The target was a RelE/ParE family toxin of a type II toxin-antitoxin system from Actinomycetes, or possibly one domain of it: MPPQYLSASTGGGSLTSRRWRFYKTRNDKDVVREDLKSLGAGARAAILEAMKRVVRQEHMPYEQESVGNGLFAVRVFFADCTYRLLYSPVGSHDQVLLALHVINKKDRKLPKAAKDLAIERLKDWTVRD

The starting design was a minibinder of 94 residues: DDEEEIIEIHRQFNQLFAFVLANLIDEDDEEFNFKPKSSSSSDLARLLNPTEKFRKFRRILKKYRNDPRRARRALRRLYRKAEKRFRKIQAAQQ

Modelled complex:
């Protein structure tokens, strides 16, 4: 069995051209970047660096999770907090990871409201794009 | 256990590099290019090289994929070397 600290699910893919995009509202507001800015420089940096590892498939398994409904999360433990950046792969070959929402909750469980907001933003993006 | 310790060492790398990494982000960059904000942060990034350290972390995990104890020991040594270098750089800048 492969060790649990190594990703097995992405072990064959050549997803070399993947890139991040941040969801913006219809009024062109960069709501996800604003959420990142509000977290403080350390937490923002830890999340963004983990996003870099995820898009390159250089992450540890704990850094990425499926949260249902076609959604995933970049998961970061920093300064006794758990941060999740919710995203969905989009585009014709899933080459774009669309960042949808960022949360900081001490609970282990992702709140339904956070998932619902990410789903809502994904639907909005899909209709407009 | 050793796998939990490996995850904790990874978290410790994130905390060690936090403010260096904070200066690699251009907040207005939609392409997410990680450009340095200042020359002093660029020098720290060059000397500490967080990207290379995380890639070495991954290489050690792959090398010892069937031996978590050896992976943990090697990663702890890597972390202590990075921490020591960081403290020396901080002391020299005071």
């Amino acid at each position: 069995m492969p060790p649990q600290y190594l990703s097995a699910s992405t072990g064959g893919g050549s997803l070399t051209s993947r890139r991040w995009r941040f969801y913006k509202t219809r009024n062109d507001k960069d709501v996800v970047r604003e959420d990142l800015k509000s977290l403080g420089a350390g937490a923002r940096a830890a999340i963004l660096e983990a996003m870099k590892r995820v898009v390159r498939q250089e992450h540890m398994p704990y850094e990425q999770e499926s949260v249902g409904n076609g959604l995933f999360a970049v998961r970061v433990f920093f300064a006794d907090c758990t941060y999740r950046l919710l995203y969905s792969p989009v585009g014709s070959h899933d080459q774009v990871l669309l960042a949808l929402h960022v949360i900081n909750k001490k609970d282990r469980k992702l709140p339904k409201a956070a998932k619902d907001l990410a789903i809502e933003r994904l639907k909005d993006w899909t209709v407009r794009d | 256990d050793d796998e939990e310790e490996i995850i904790e060492i990874h978290r410790q790398f994130n905390q060690l590099f936090a403010f260096v990494l904070a200066n690699l982000i251009d907040e207005d960059d939609e392409e997410f290019n990680f450009k340095p904000k200042s020359s002093s942060s660029s020098d720290l990034a060059r000397l500490l090289n967080p990207t290379e350290k995380f890639r070495k972390f991954r290489r050690i995990l792959k090398k010892y994929r069937n031996d978590p104890r050896r992976a943990r020991r090697a990663l702890r040594r890597l972390y202590r070397k990075a921490e020591k270098r960081f403290r020396k750089i901080q002391a020299a800048q005071q």

The site on the target included a helical stretch from Ala41 to Arg56, a segment from Gln57 to Glu63, and strands bearing Trp20, Phe22, Phe77 and Phe78. The binder met it with its first helix, the long loop that followed, and its third helix. All structures and binding effects described here were computed, and none should be taken as an experimental result. Each step altered the running best, initially the starting design, and was compared with it.

The first step changed binder Arg11 to His and Ala22 to Pro. Both lay in the first helix, against target Phe77 and Ala41 respectively. The pair was predicted to be tolerated, with no real gain, and was not kept. His11 stayed on Phe77 and hydrogen-bonded to target Tyr62, while Pro22 extended to target Ala45. These added contacts brought no evident benefit.

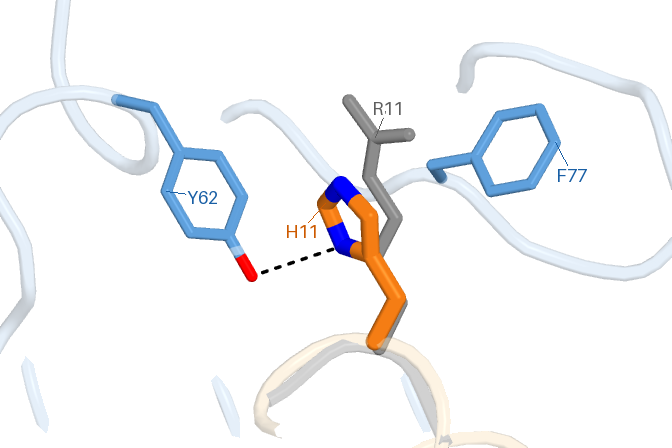
Arg11 to His beside target Tyr62 and Phe77, with the old side chain gray, the new one orange and target residues blue. In every panel, a dashed line is a polar contact in that particular model; the text follows the consensus of the predictions, so the two can differ.

Next came Glu31 to Tyr in the binder's loop and Tyr64 to Ala in its third helix. Glu31 had no lasting partner, and Tyr64 only grazed target Tyr5. Predicted affinity fell sharply, and the variant could not be placed reliably on the target. The original contacts did not explain this, though losing a large aromatic group might have weakened the binder's own fold.

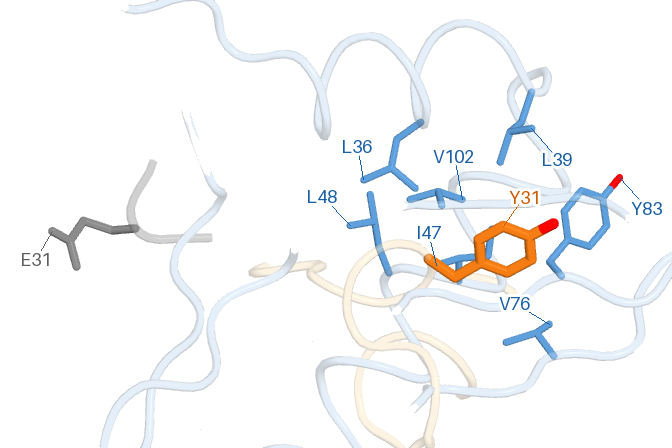
Glu31 to Tyr, laid onto the earlier design's pose, with target residues including Leu36, Leu39, Ile47 and Leu48.

The third step combined Ala18 to Leu with Leu61 to Val. Binder Ala18 sat against target Gly42 and Phe78, and Leu61, in the third helix, against target Tyr5, Leu6 and Met60. The predicted effect was strongly negative, leaving no dependable model of the complex. Leucine may have overfilled a tight space, or the shorter valine may have fallen short of its partners.

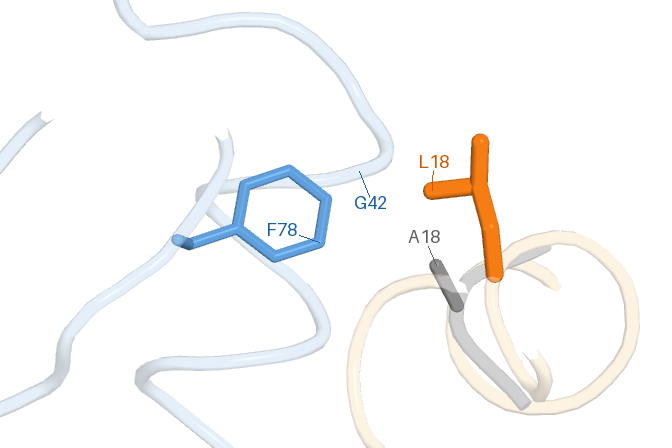
Ala18 to Leu with target Gly42 and Phe78.

Binder His10 lay against target Met60, Tyr62 and Glu63 and hydrogen-bonded to Tyr62, whereas Tyr79, in the fourth helix, had no regular partner. With His10 to Gln and Tyr79 to Phe, predicted binding hardly moved, and the starting design stayed. The pose shifted, putting Gln10 against target Met60 and Phe77 and bringing binder Ile7 onto Phe77. Such gains may have offset the lost contacts with Tyr62.

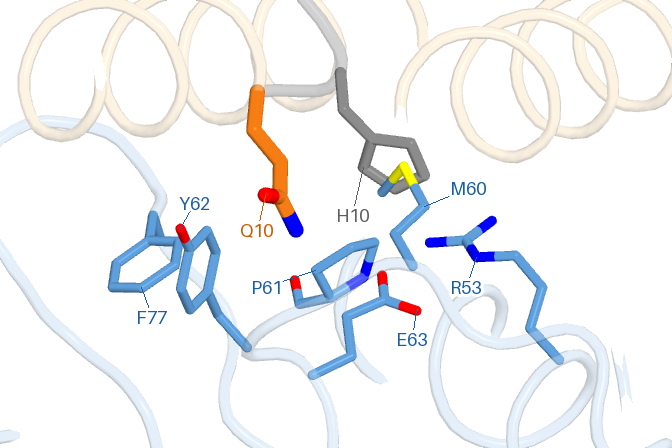
His10 to Gln among target Met60, Tyr62, Glu63 and Phe77.

The fifth step made two changes in the binder's third helix, Phe54 to Ser and Arg58 to Lys. The old side chains rested on target Arg53 and Glu58 respectively. This variant was predicted to bind much worse. Ser54 scarcely reached Arg53, and Lys58 hydrogen-bonded to the backbone of target Gln57 in place of resting on Glu58. Lost surface contact was a likely cause, but it could not be assigned to either change alone.

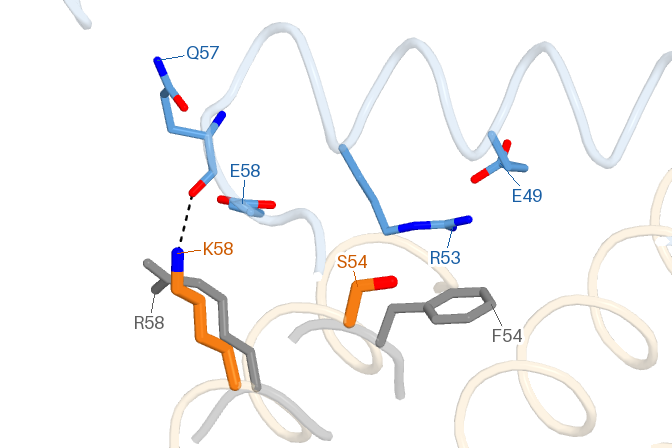
Arg58 to Lys and Phe54 to Ser near target Glu49, Arg53, Gln57 and Glu58.

His10 to Tyr was then paired with Phe57 to Pro. Both original binder residues touched target Met60, with His10 also engaging Tyr62 and Glu63. The combination was predicted to be severely damaging, and no credible binding arrangement emerged. Proline lacks the backbone NH needed within a helix and may have distorted the third helix, although crowding by tyrosine was also possible.

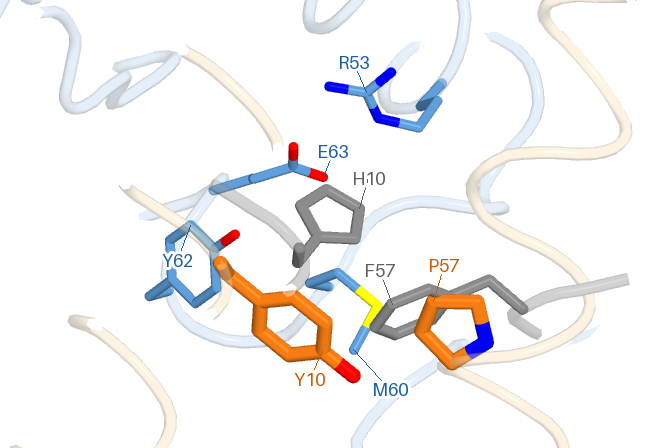
His10 to Tyr and Phe57 to Pro with target Arg53, Met60, Tyr62 and Glu63.

The seventh step changed only Glu31 to Pro, at a loop position without a persistent target contact. The predicted effect was neutral, and the change was set aside. Pro31 settled against target Phe22 and Arg33, but binder Glu27 lost its salt bridge to target Arg44. The loop appeared to exchange one interaction for another.

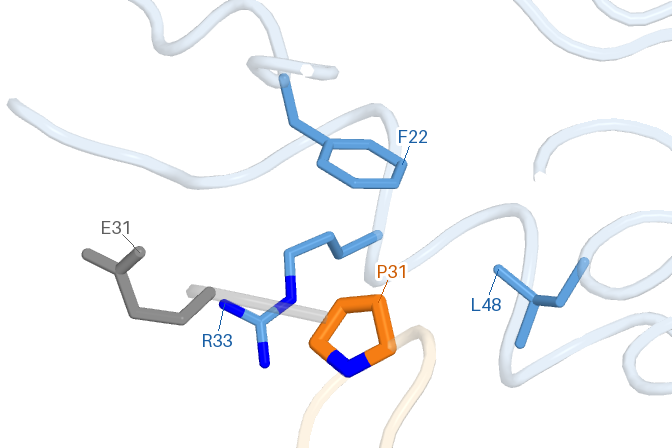
Glu31 to Pro near target Phe22, Arg33 and Leu48, with the old binder laid onto the new pose.

Its neighbor, binder Glu30, had a backbone hydrogen bond with target Arg33. Changing Glu30 to Arg left predicted affinity about level and the running best unchanged. Arg30 found no stable partner, and the salt bridge from binder Glu27 to target Arg44 again disappeared. Tolerance of a charge reversal suggested that little depended on this side chain.

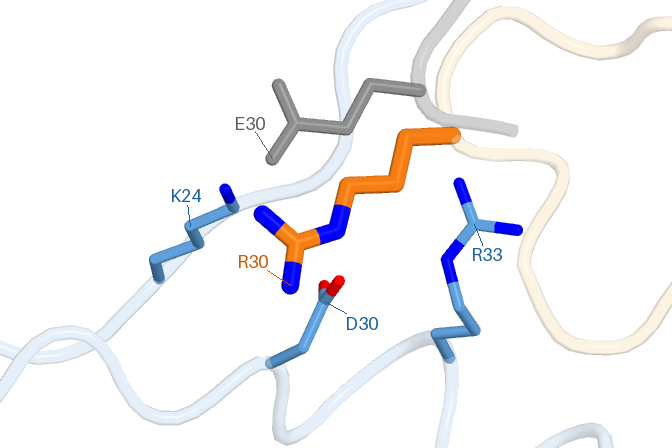
Glu30 to Arg near target Lys24, Asp30 and Arg33.

In the ninth step, the change was Ala18 to Ser, where the binder's methyl group faced target Gly42 and Phe78. It was predicted to impair binding. Ser18 retained both neighbors, while binder Leu61 lost touch with target Met60. A hydroxyl group in this close, largely nonpolar space probably gave up water without gaining a hydrogen bond in return.

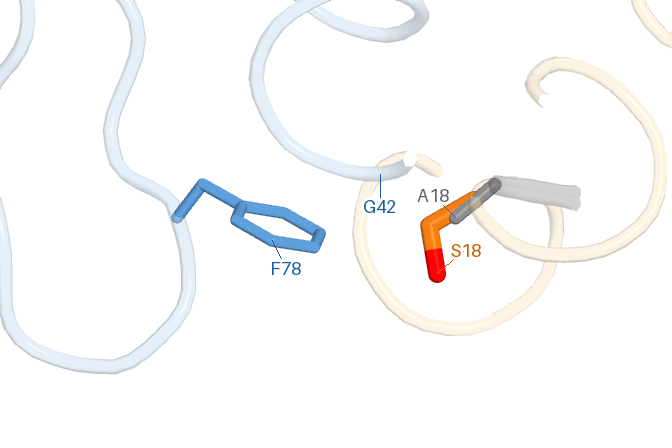
Ala18 to Ser with target Gly42 and Phe78.

The tenth step introduced Phe34 to Tyr and Phe54 to Tyr. Binder Phe34, in the loop, leaned on target Leu48 and Lys52, and Phe54 on target Arg53. Predicted affinity rose, and this design became the running best. Tyr34 now hydrogen-bonded to target Glu49, and Tyr54 remained on Arg53. Binder Arg11 and Asn14 also gained hydrogen bonds to the target backbone at Ala79 and Phe77. Tyrosine plausibly suited this charged helix face by offering both a ring and a hydroxyl, though neither change was tested alone.

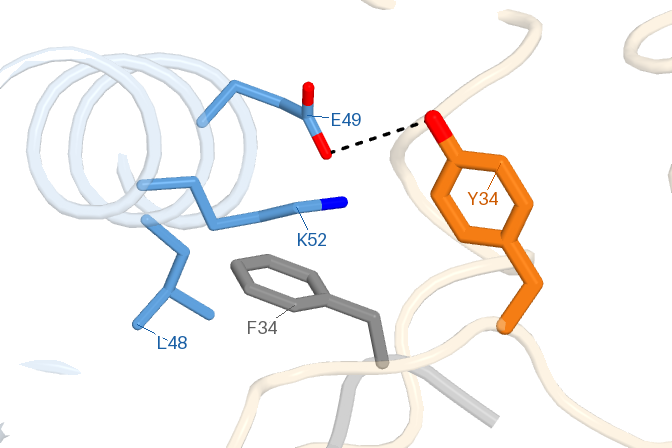
Phe34 to Tyr with target Leu48, Glu49 and Lys52.

On that background, Asn14 to Asp and Leu21 to Lys were tried in the first helix. Binder Asn14 hydrogen-bonded to the backbone of target Phe77, and Leu21 lay along target Glu49. The predicted effect was negative and large, with the binder's position left uncertain. Aspartate lacks the amide's hydrogen-bond donor, and either new charge might have been costly to bury.

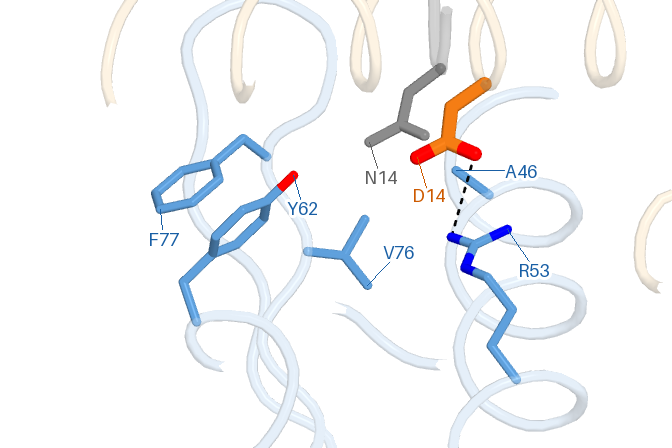
Asn14 to Asp among target Ala46, Arg53, Tyr62, Val76 and Phe77.

The twelfth step changed Glu27 to Leu and Phe32 to Gly in the loop. Binder Glu27 had a salt bridge to target Arg44, a backbone hydrogen bond with Arg33 and contact with Leu48. Phe32 nestled among target Trp20, Phe22, Leu48, Met51 and Lys52. The pair was predicted to be tolerated but was not adopted. Leu27 touched target Ala45, and Gly32 only brushed Leu48 and Lys52. New hydrogen bonds from binder Asn14 to target Arg53 and Tyr62 may have compensated, but the contacts did not fully explain the tolerance.

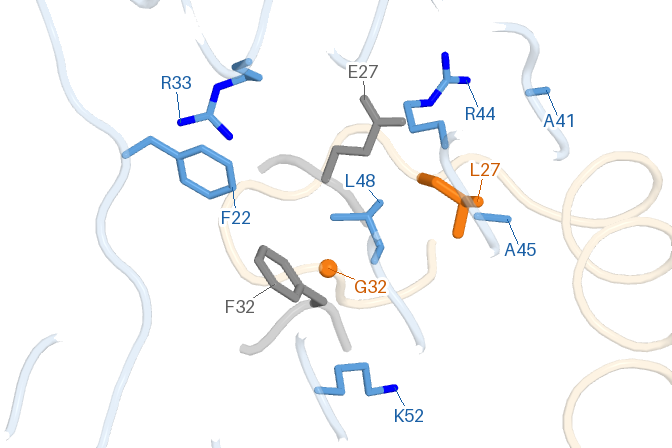
Phe32 to Gly and Glu27 to Leu with target residues including Phe22, Arg44, Ala45, Leu48 and Lys52.

Arg11 to Glu and Asn14 to Gln followed. Binder Arg11 rested on target Phe77 and hydrogen-bonded to the Ala79 backbone, while Asn14 bonded to the Phe77 backbone. Predicted binding was much the same, so the running best stood. Glu11 lay against target Tyr62 and Phe77, and Gln14 hydrogen-bonded to target Arg53 and Tyr62. Position 11 apparently did not require a positive charge, and the longer amide at 14 could find other partners.

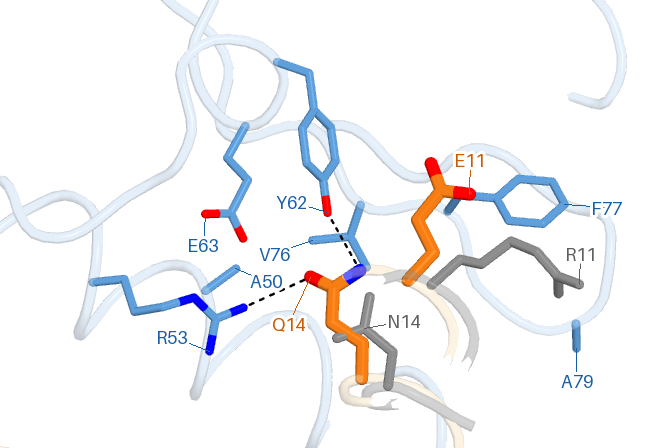
Asn14 to Gln and Arg11 to Glu with target residues including Arg53, Tyr62, Phe77 and Ala79.

The fourteenth step combined Glu27 to Ala with Arg58 to Ala. Binder Glu27 engaged target Arg33, Arg44 and Leu48, while Arg58 touched target Leu6 and Glu58 and hydrogen-bonded to the Gln57 backbone. Predicted affinity fell steeply. Ala27 had no lasting contact, and Ala58 kept only Glu58. Since Glu27 had been replaced earlier without predicted harm, and Arg58 had now been changed in two unfavorable pairs, the arginine was the likelier loss, though this remained an inference.

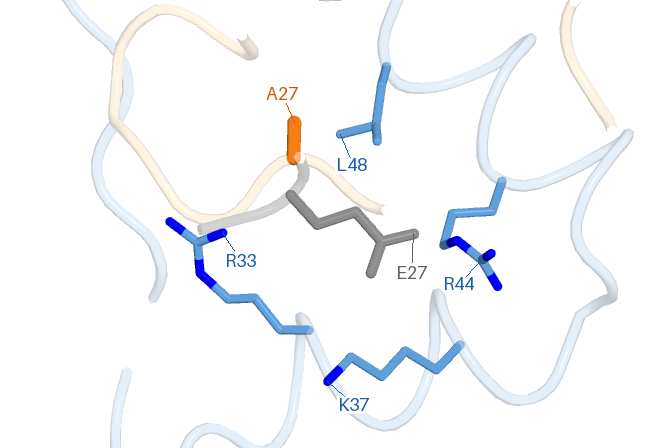
Glu27 to Ala near target Arg33, Lys37, Arg44 and Leu48.

Arg11 to Phe was then tested alone, replacing the binder side chain that reached target Phe77 and the Ala79 backbone. The change made little difference to predicted binding and was not retained. Phe11 lay against target Tyr62 and Phe77 but could not supply the hydrogen bond. As with histidine and glutamate, covering these rings seemed to be sufficient.

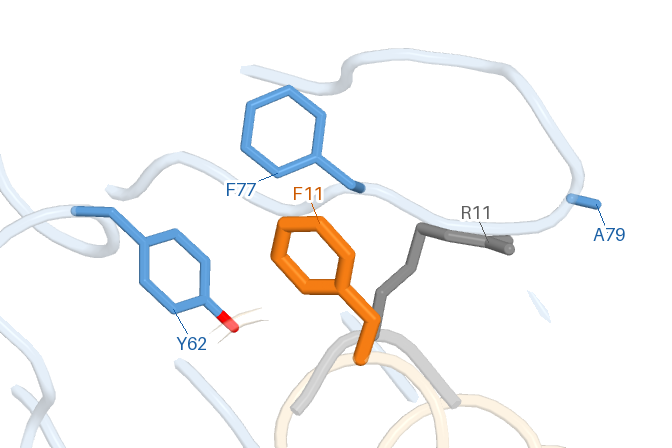
Arg11 to Phe with target Tyr62, Phe77 and Ala79.

The sixteenth step changed Glu30 to Asn. In the running best, this loop residue made only glancing contact with target Trp20. The change was predicted to be tolerated, without earning a place in the design. Asn30 gained a hydrogen bond to target Arg33, while binder Arg11 lost its bond to target Ala79. Position 30 again seemed indifferent to charge.

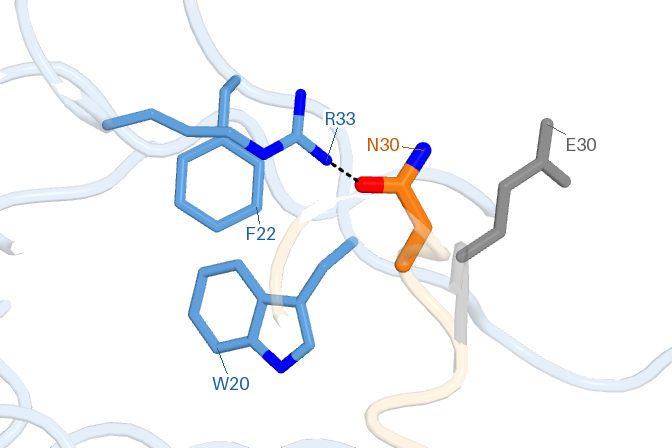
Glu30 to Asn near target Trp20, Phe22 and Arg33.

Ala18 to Asn was paired with Thr51 to Asn. Binder Ala18 still faced target Gly42 and Phe78, and Thr51, in the third helix, lightly touched target Glu49. The design was predicted to bind far worse, and its placement became unreliable. Position 51 could have contributed, but the result agreed with the leucine and serine variants in suggesting that position 18 disfavored added bulk or polarity.

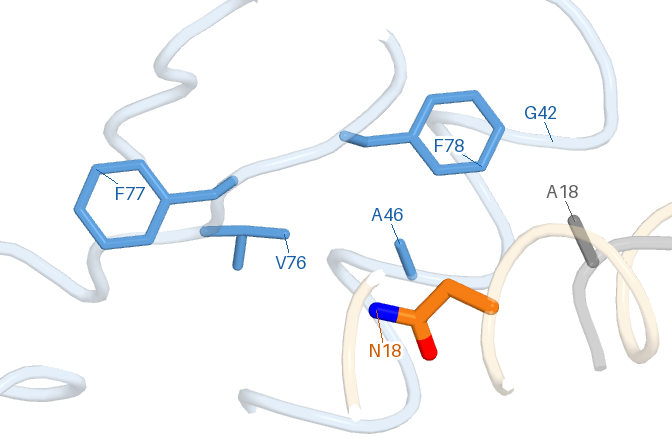
Ala18 to Asn among target Gly42, Ala46, Val76, Phe77 and Phe78.

The eighteenth step changed Gln15 to Thr and Phe19 to Asn in the first helix. Binder Gln15 lay on target Phe78 and hydrogen-bonded to the Ala79 backbone, while Phe19 had no consistent partner. Together they were predicted to be advantageous, and both entered the running best. Each new residue only skimmed Phe78, and binder Asn14 traded its backbone bond for bonds to target Arg53 and Tyr62. Smaller side chains may have let the helix settle differently, but the contacts offered no clear explanation.

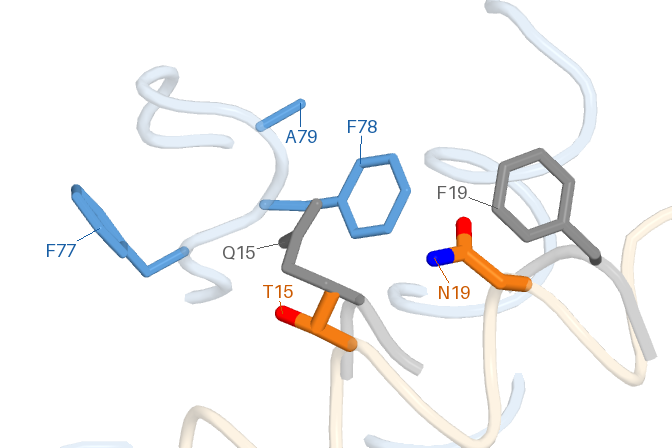
Gln15 to Thr and Phe19 to Asn beside target Phe77, Phe78 and Ala79.

Phe57 to Met then altered a third-helix residue that rested on target Met60. This change was predicted to improve binding and was kept. Met57 maintained the contact, and the pose shifted. Binder Ile6 reached target Tyr62, Ile7 reached Phe77, and His10 hydrogen-bonded to Glu63, while Asn14 released Arg53 and Tyr62. Flexible and well suited to a helix, methionine probably preserved the nonpolar contact while allowing a better fit nearby.

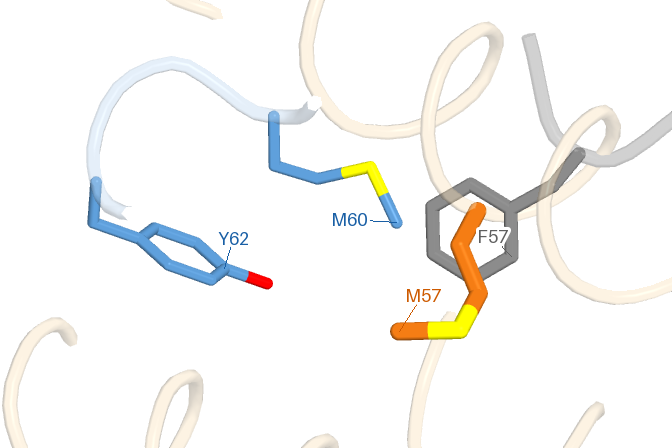
Phe57 to Met with target Met60 and Tyr62.

The best design overall carried Gln15 to Thr, Phe19 to Asn, Phe34 to Tyr, Phe54 to Tyr and Phe57 to Met. It was predicted to bind far better than the start, with a confidently modelled interface.

Its sequence was: DDEEEIIEIHRQFNTLFANVLANLIDEDDEEFNYKPKSSSSSDLARLLNPTEKYRKMRRILKKYRNDPRRARRALRRLYRKAEKRFRKIQAAQQ

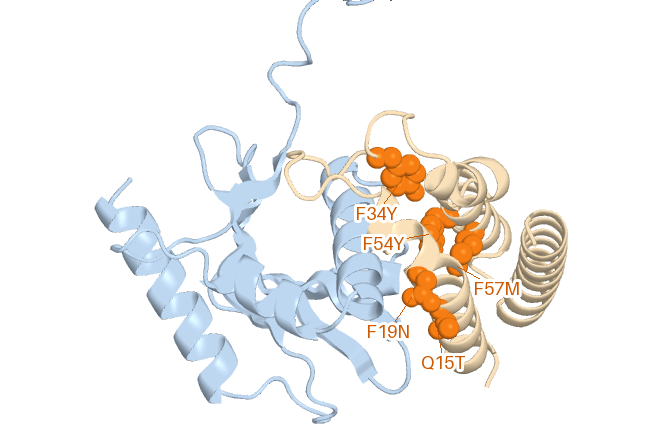
The final complex, with the target pale blue, the binder pale orange and side chains differing from the start as orange spheres.

The predictions favored a binder that covered target Met60, Tyr62 and Phe77 with nonpolar side chains, here Ile6, Ile7, Met57 and Leu61, with His10 adding hydrogen bonds to target Tyr62 and Glu63. Binder position 18 called for something small and nonpolar against target Gly42 and Phe78, and alanine outperformed even serine. A neutral amide suited binder position 14, and the smaller polar pair at 15 and 19 was preferred beside target Phe78. Along the target's charged helix, the predictions favored tyrosines at binder positions 34 and 54, meeting Glu49 and Arg53. They also supported keeping binder Arg58 against the target's Gln57 to Met60 segment.

Binder positions 11 and 30 accepted varied chemistry, and even the well-connected Glu27 and Phe32 could be replaced together. The clearest thing to avoid was added polarity or bulk at position 18. Paired changes also argued, less directly, against proline within the third helix, new charges at binder positions 14 and 21, and shortened side chains at 54, 58, 61 and 64.